Reshaping a minibinder for a phage portal protein

A binder for this site on a phage portal protein faces a mixed chemical problem. The surface is mostly helical, with nonpolar side chains lying among acidic and basic ones. Covering nonpolar groups is generally favorable, but taking water away from a charge is costly unless a partner replaces it.

The target sequence, possibly a single domain of the protein, is: MSSLNAFLHPIQVENQEVIVSNRFLEGGKPVPFIIRPISEKENGQLIKKYTRKDRSGRDILDRTEYAHALVASAVVFPELSNAELQKKYNVLGETALLTEMLNVGEYALLSQKVSELSGLNQDINKDIDEVKN

The starting design, a 69-residue minibinder, is: DEDLSAEEIERLMEEYEEFFEELEEIVEKALDGSGGNKSRRTKLIKLLFIIDVAHQVVMYAFRKALRRQ

Folding the sequences together gives this model.
Amino acid sequence: MSSLNAFLHPIQVENQEVIVSNRFLEGGKPVPFIIRPISEKENGQLIKKYTRKDRSGRDILDRTEYAHALVASAVVFPELSNAELQKKYNVLGETALLTEMLNVGEYALLSQKVSELSGLNQDINKDIDEVKN
Amino acid sequence: DEDLSAEEIERLMEEYEEFFEELEEIVEKALDGSGGNKSRRTKLIKLLFIIDVAHQVVMYAFRKALRRQ
């Protein structure tokens, strides 16, 4: 019979450094983003935040804003809430800063790493097959 | 040469664009049909997010390869 000790002392998933671009330099060297894993609780909160009801009472998710917010919430560095950064890019808010700061390819790489770190990409083919059935 | 030609890259881009669009539609239909099942809804939202990420990454990789031609 297994004890609960394993769940009291889990191995933590560490933050990850990601060089999304060679455009962000310090002393001529690329400065990486730092990302963290997103918990199930946090994901649920984001889904709730970006969900509204239509006239029939059905839930409608703003998919684009949810996705941008999920990736932005995973960014530990640079601090997207920093007022000087938001002023530089002429935006208000963390999600707006991220999408303004990064080119399409840079954002795609970051989003891929966020999904991997949070374990969102496990068994994607199996999950797709389940939907088709 | 071992590299794909620009024409081959463009053909693959069209094939993958169609693939991702069909896949997104299938999952979107399942999401619309999930009713009040919050657990299934959450699972489908995660799946759709990952499909969108894969779509972006794959298409960007092809565009990058095309620019090197």
């Amino acid at each position: 019979m297994s004890s609960l000790n394993a769940f009291l002392h889990p191995i933590q998933v560490e933050n990850q450094e990601v060089i999304v671009s060679n455009r962000f330099l310090e002393g001529g060297k690329p400065v990486p983003f730092i990302i963290r894993p997103i918990s199930e609780k946090e994901n649920g909160q984001l889904i709730k935040k970006y969900t509204r009801k239509d006239r029939s009472g059905r839930d409608i998710l703003d998919r684009t804003e949810y996705a941008h917010a999920l990736v932005a919430s995973a960014v530990v560095f640079p601090e997207l809430s920093n007022a000087e950064l938001q002023k530089k890019y002429n935006v208000l808010g963390e999600t707006a800063l991220l999408t303004e700061m990064l080119n399409v390819g840079e954002y795609a790489l970051l989003s891929q790493k966020v999904s991997e770190l949070s374990g969102l990409n496990q068994d994607i083919n199996k999950d797709i097959d389940e939907v088709k059935n | 040469d071992e590299d794909l030609s620009a024409e081959e890259i463009e053909r693959l881009m069209e094939e993958y664009e169609e693939f991702f669009e069909e896949l997104e539609e299938i999952v979107e239909k399942a999401l619309d049909g999930s009713g009040g099942n919050k657990s299934r809804r959450t699972k489908l939202i995660k799946l759709l997010f990952i499909i969108d990420v894969a779509h972006q990454v794959v298409m960007y990789a092809f565009r990058k390869a095309l620019r090197r031609q």

All structures here are computed, and every verdict on binding comes from a prediction about the interface, not from a measurement. Each trial alters the incumbent, the best design so far, and substitutions always refer to the binder.

Trial 1 makes K43I, F49D, V53I and V57L in the binder's second helix, and gives a far poorer predicted binder. In the incumbent, K43 forms a salt bridge with target E130, F49 rests on target A67, L70, V71 and L120, and the valines lie beside target Q112. The variant cannot be placed reliably. An aspartate facing a nonpolar patch is a likely liability, although any of the substitutions could contribute. The starting design stays.

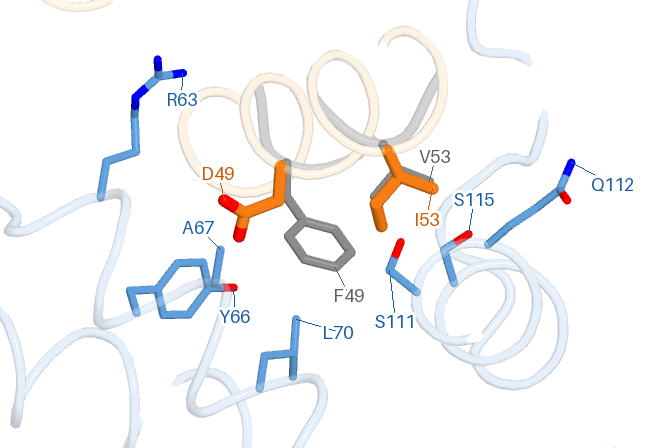
F49D and V53I are laid onto the earlier pose, with old side chains gray, new ones orange, and target residues including A67, L70 and Q112 blue. In every panel, a dashed line is a polar contact in that particular model; the text counts only contacts that most of the models share.

Trial 2 combines F49W, I50L, V53A and Y60R, which are predicted to weaken binding greatly. Binder I50 normally fits against target S115, L120, N121 and I124, while binder Y60 covers target G105. No dependable complex emerges. Positions 49, 50 and 53 all remain hydrophobic, so shape may matter as well as greasiness, though the new arginine clouds that reading.

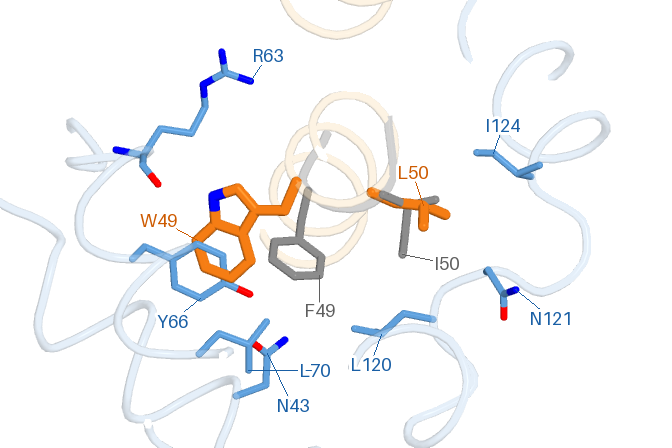
F49W and I50L are overlaid on the earlier pose near target Y66, L70, L120 and I124.

Trial 3, with I26Y, K43E and L47F, yields a poorer predicted binder. Binder I26, in the first helix, had touched target K132, and binder L47 had met target D127 and I128. Neither aromatic replacement holds a steady contact. The charge reversal at 43 trades the bridge to target E130 for a place near target E40, where repulsion plausibly adds to the loss.

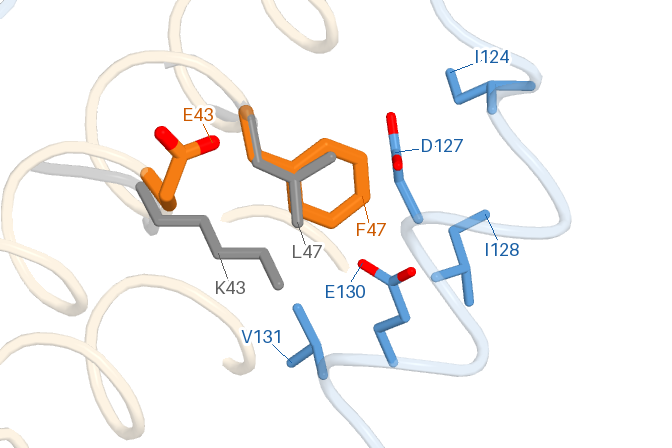
L47F and K43E appear with target D127, I128 and E130.

Trial 4 introduces R41Y, F49V and Q56V, and predicted binding is much weaker. Binder R41 and Q56 only graze the target in the incumbent, whereas F49 is well seated. With no trustworthy placement for the variant, one can only infer that valine is too short to fill the phenylalanine's space.

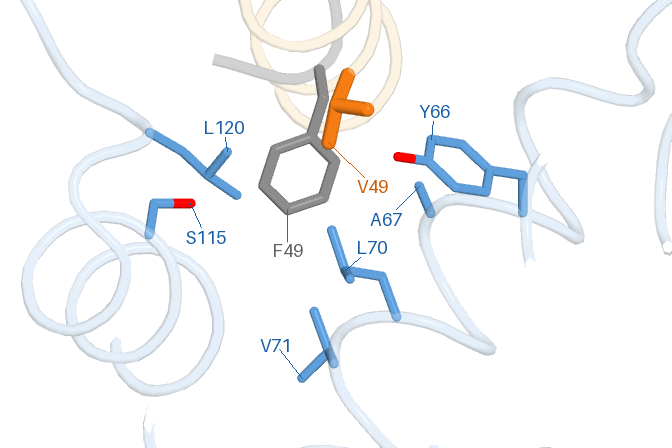
F49V is shown among target A67, L70, V71 and L120.

Trial 5 joins T42L, F49V and I50Y, producing a far poorer predicted binder. Binder T42 had only brushed target E40, N43 and I47, so suspicion falls more on shrinking 49 while enlarging 50, neighbors that share target L120. The new contacts cannot be read with confidence.

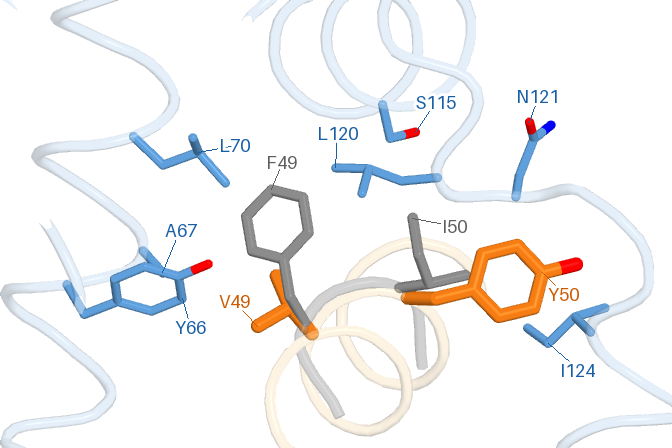
F49V and I50Y are superimposed on the earlier pose beside target L70, L120 and I124.

Trial 6 pairs K43I with V53P and is predicted to weaken binding sharply. Isoleucine cannot bridge to target E130. Proline, which lacks a backbone amide hydrogen, may distort the helix where valine lay against target S111 and Q112. Either could explain why the variant finds no convincing position.

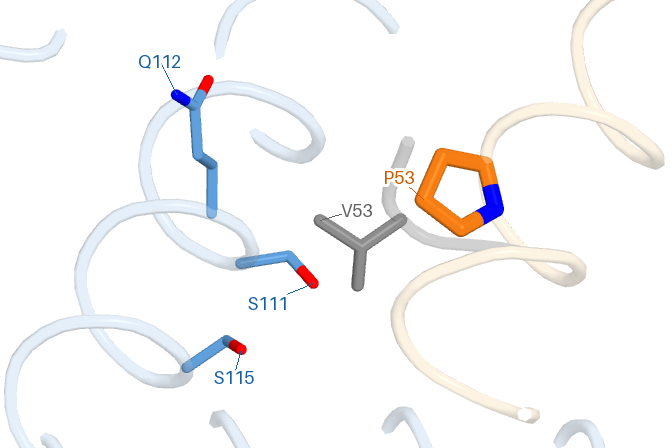
V53P is drawn with target S111, Q112 and S115.

Trial 7 makes L44Y and I50V, and gives a better predicted binder. The leucine scarcely reached target V131, but the longer tyrosine rests against it. Valine keeps the contacts with target L120, N121 and I124 while giving up S115, and binder L47 loses target I128. The added reach at 44 may outweigh these losses, or the smaller residue at 50 may fit more comfortably. Both substitutions pass into the new incumbent.

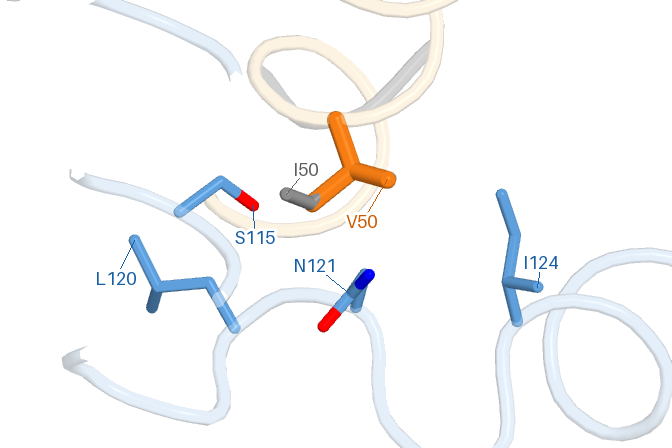
I50V is shown with target S115, L120, N121 and I124.

Trial 8 brings Y16E, I26L and G35Q, which are predicted to strengthen binding. Position 16 has no steady target contact before or after. Binder residue 26, which touches target V131 in the incumbent, also reaches K132 as leucine. In the binder's loop, glutamine replaces an unengaged glycine, lies against target R58 and D59, and hydrogen-bonds to the D59 backbone. Nearby, binder D32 gains a backbone hydrogen bond with target R58, and binder R41 settles against target D59. This wider footprint is a reasonable explanation, and all three substitutions are kept.

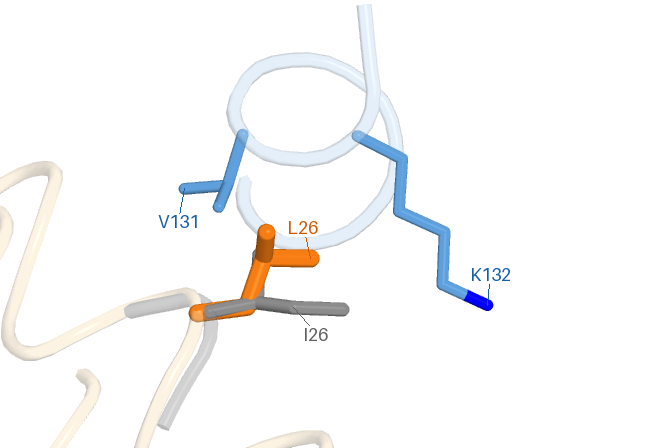
I26L appears beside target V131 and K132.

Trial 9 tests R41Y and K43H, and the result is a poorer predicted binder. Tyrosine stays against target D59 but loses arginine's hydrogen bond to target T51. Histidine exchanges the salt bridge with target E130 for a hydrogen bond to D127. Binder L26, D32 and Q35 also shed contacts, and a new bridge from binder E24 to target R63 apparently does not compensate. The trial 8 design stands.

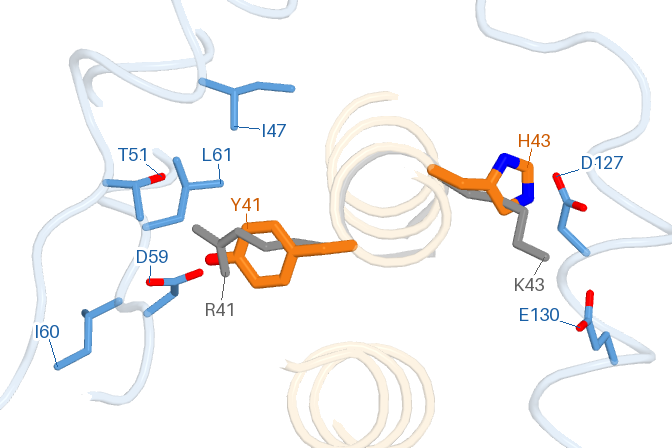
R41Y and K43H are drawn with target T51, D59, D127 and E130.

Trial 10 applies R41Y, K43I and L48I, greatly weakening predicted binding. It removes positive charges beside target D59, D127 and E130, and alters the branching of the residue next to target R63. The variant's placement is uncertain, but the result fits the idea that these acidic surroundings favor basic partners.

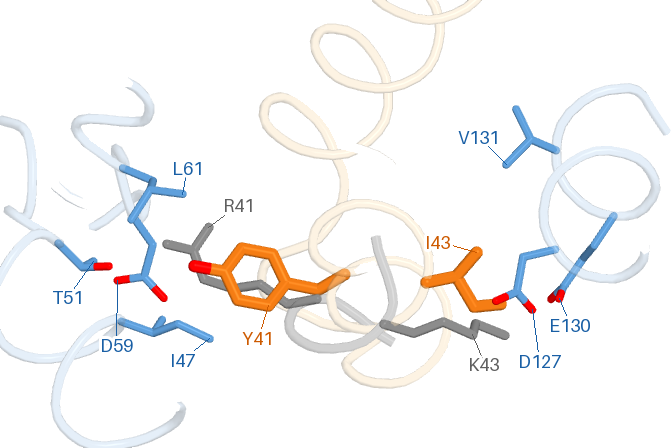
R41Y and K43I are laid onto the earlier pose near target T51, D59, D127 and E130.

Trial 11 carries L23V, K43Y, V50Y and D52W, and is a far poorer predicted binder. It shortens the side chain on target I128, puts a large ring where valine met target I124, and removes the charges that paired with target E130 and R63. No reliable complex is available to separate crowding from lost salt bridges.

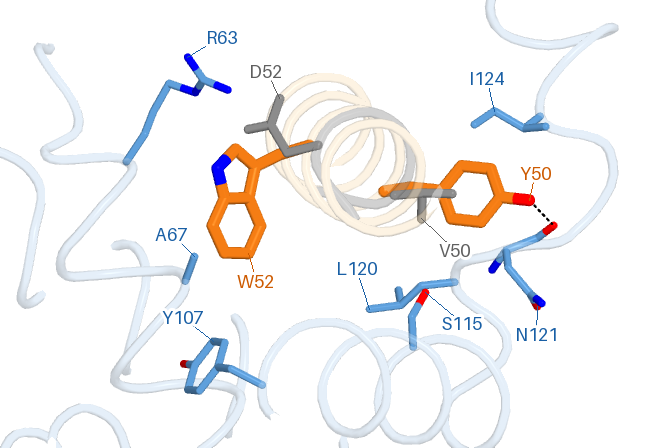
V50Y and D52W are shown with target R63, Y107, L120 and I124.

Trial 12 makes K46H and V53F, which are predicted to weaken binding greatly. Histidine still touches target L120, but replaces lysine's salt bridge to target E40 with a hydrogen bond to N43. Phenylalanine keeps target S111 and Q112 and adds S115. Elsewhere, binder E24 gains a bridge to target R63, while binder R41 loses its bond to target T51 and binder T42 leaves target I47. New contacts alone do not ensure improvement, and the lost charge pair may count for more.

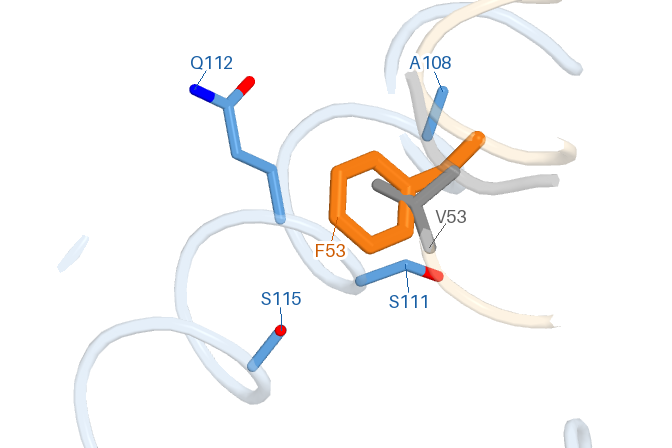
V53F appears with target A108, S111, Q112 and S115.

Trial 13 combines E17A, E24I, V27G and Y60D into a better predicted binder. Position 17 remains without a steady partner, the new I24 only skims target R63, and glycine gives up valine's contact with target V131. Aspartate sits against target G105 as tyrosine did. These contacts do not explain the gain. All four substitutions join the incumbent.

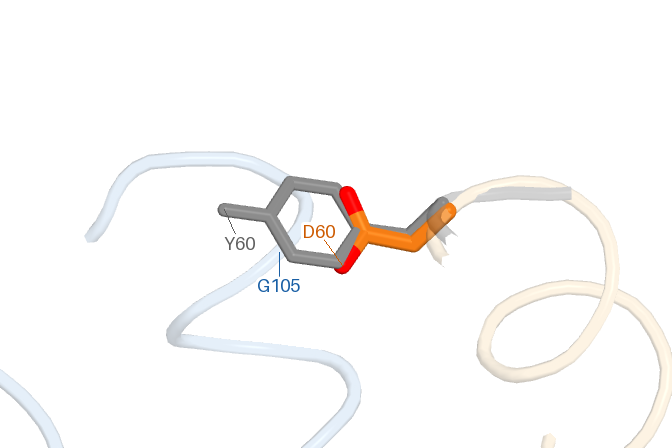
Y60D is shown next to target G105.

Trial 14 introduces L23W, Q35N, Y44M and I45W, and predicted binding falls steeply. In the incumbent, L23 meets target I128 and I45 nestles among target I47, L61 and Y66, spaces that tryptophan may overfill. Asparagine shortens the reach toward target D59, and methionine lacks the hydroxyl of binder Y44, which now hydrogen-bonds to target E130. These remain possibilities, since the variant has no well-defined position.

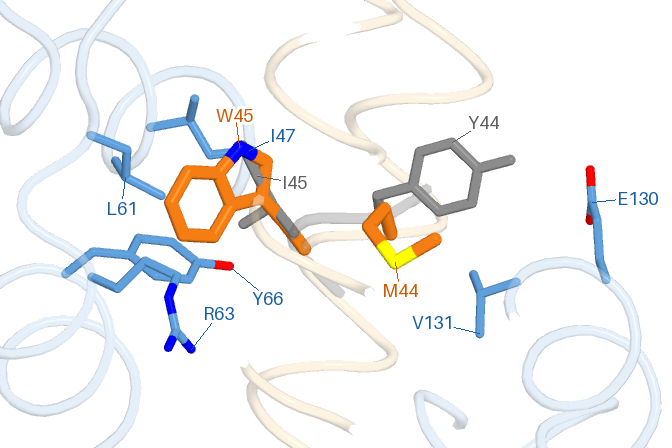
I45W and Y44M are overlaid on the earlier pose with target I47, L61, Y66, E130 and V131.

Trial 15, with A30M and V57H, gives a poorer predicted binder. Methionine is larger than alanine yet makes less contact with target V131, and binder Y44 loses its hold on that residue too, which suggests local crowding. Histidine gains a hydrogen bond to target Q112 but drops valine's contact with A108. Neither substitution is kept.

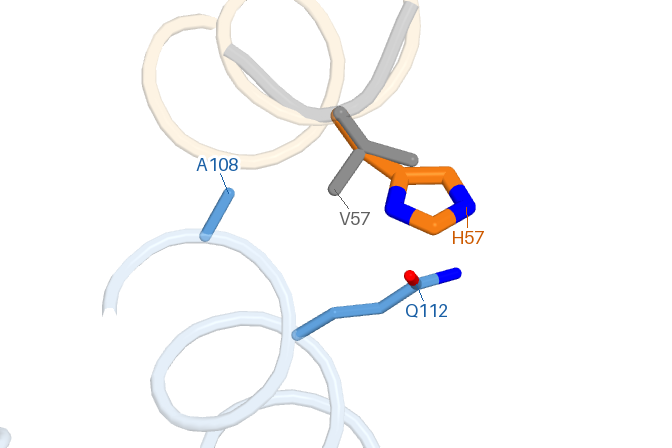
V57H is drawn with target A108 and Q112.

Trial 16 pairs T42N with K46H and is predicted to weaken binding greatly. Asparagine only brushes target I47, where threonine sat firmly. Histidine again swaps the bridge to target E40 for a bond to N43, and binder R41 again loses its bond to target T51. The same pattern with a different companion points toward K46H, although it is never tested alone.

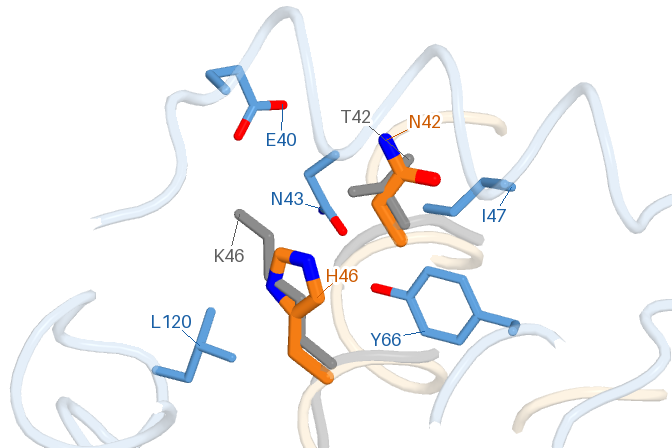
K46H and T42N appear with target E40, N43, I47 and L120.

The best design overall is the trial 13 incumbent, carrying Y16E, E17A, E24I, I26L, V27G, G35Q, L44Y, I50V and Y60D. It is a far better predicted binder than the start, and its interface is modelled with confidence.

Its sequence is: DEDLSAEEIERLMEEEAEFFEELIELGEKALDGSQGNKSRRTKYIKLLFVIDVAHQVVMDAFRKALRRQ

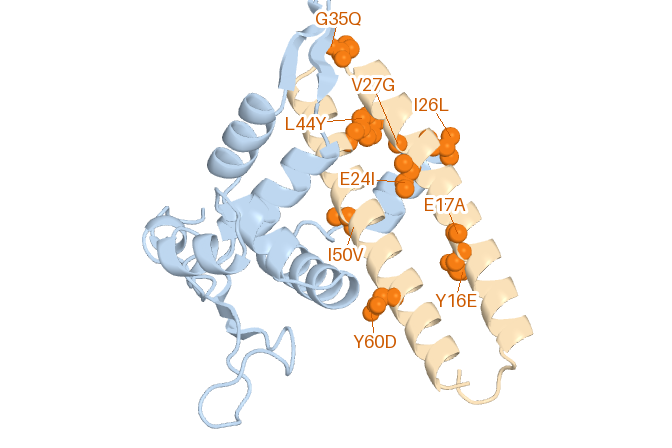
The final complex shows the target in pale blue and the binder in pale orange, with side chains that differ from the start as orange spheres.

For this target, the predictions favor a second helix with a closely fitted nonpolar face: isoleucine at binder position 45, phenylalanine at 49 against target A67, L70, V71 and L120, and compact valines at 50, 53 and 57. Around it they favor complementary charges, with binder K43 opposite target E130, K46 opposite target E40, R41 near target T51 and D59, and binder E28 and D52 at target R63. Binder L26 and Y44 on target V131, and the loop's Q35 on target R58 and D59, extend the interface.

Because substitutions come in groups, each single preference is an inference. With that caution, the predictions argue against replacing binder F49, removing the basic residues at 41, 43 and 46, putting proline in the contact helix, or forcing large rings into positions 45, 50 and 53.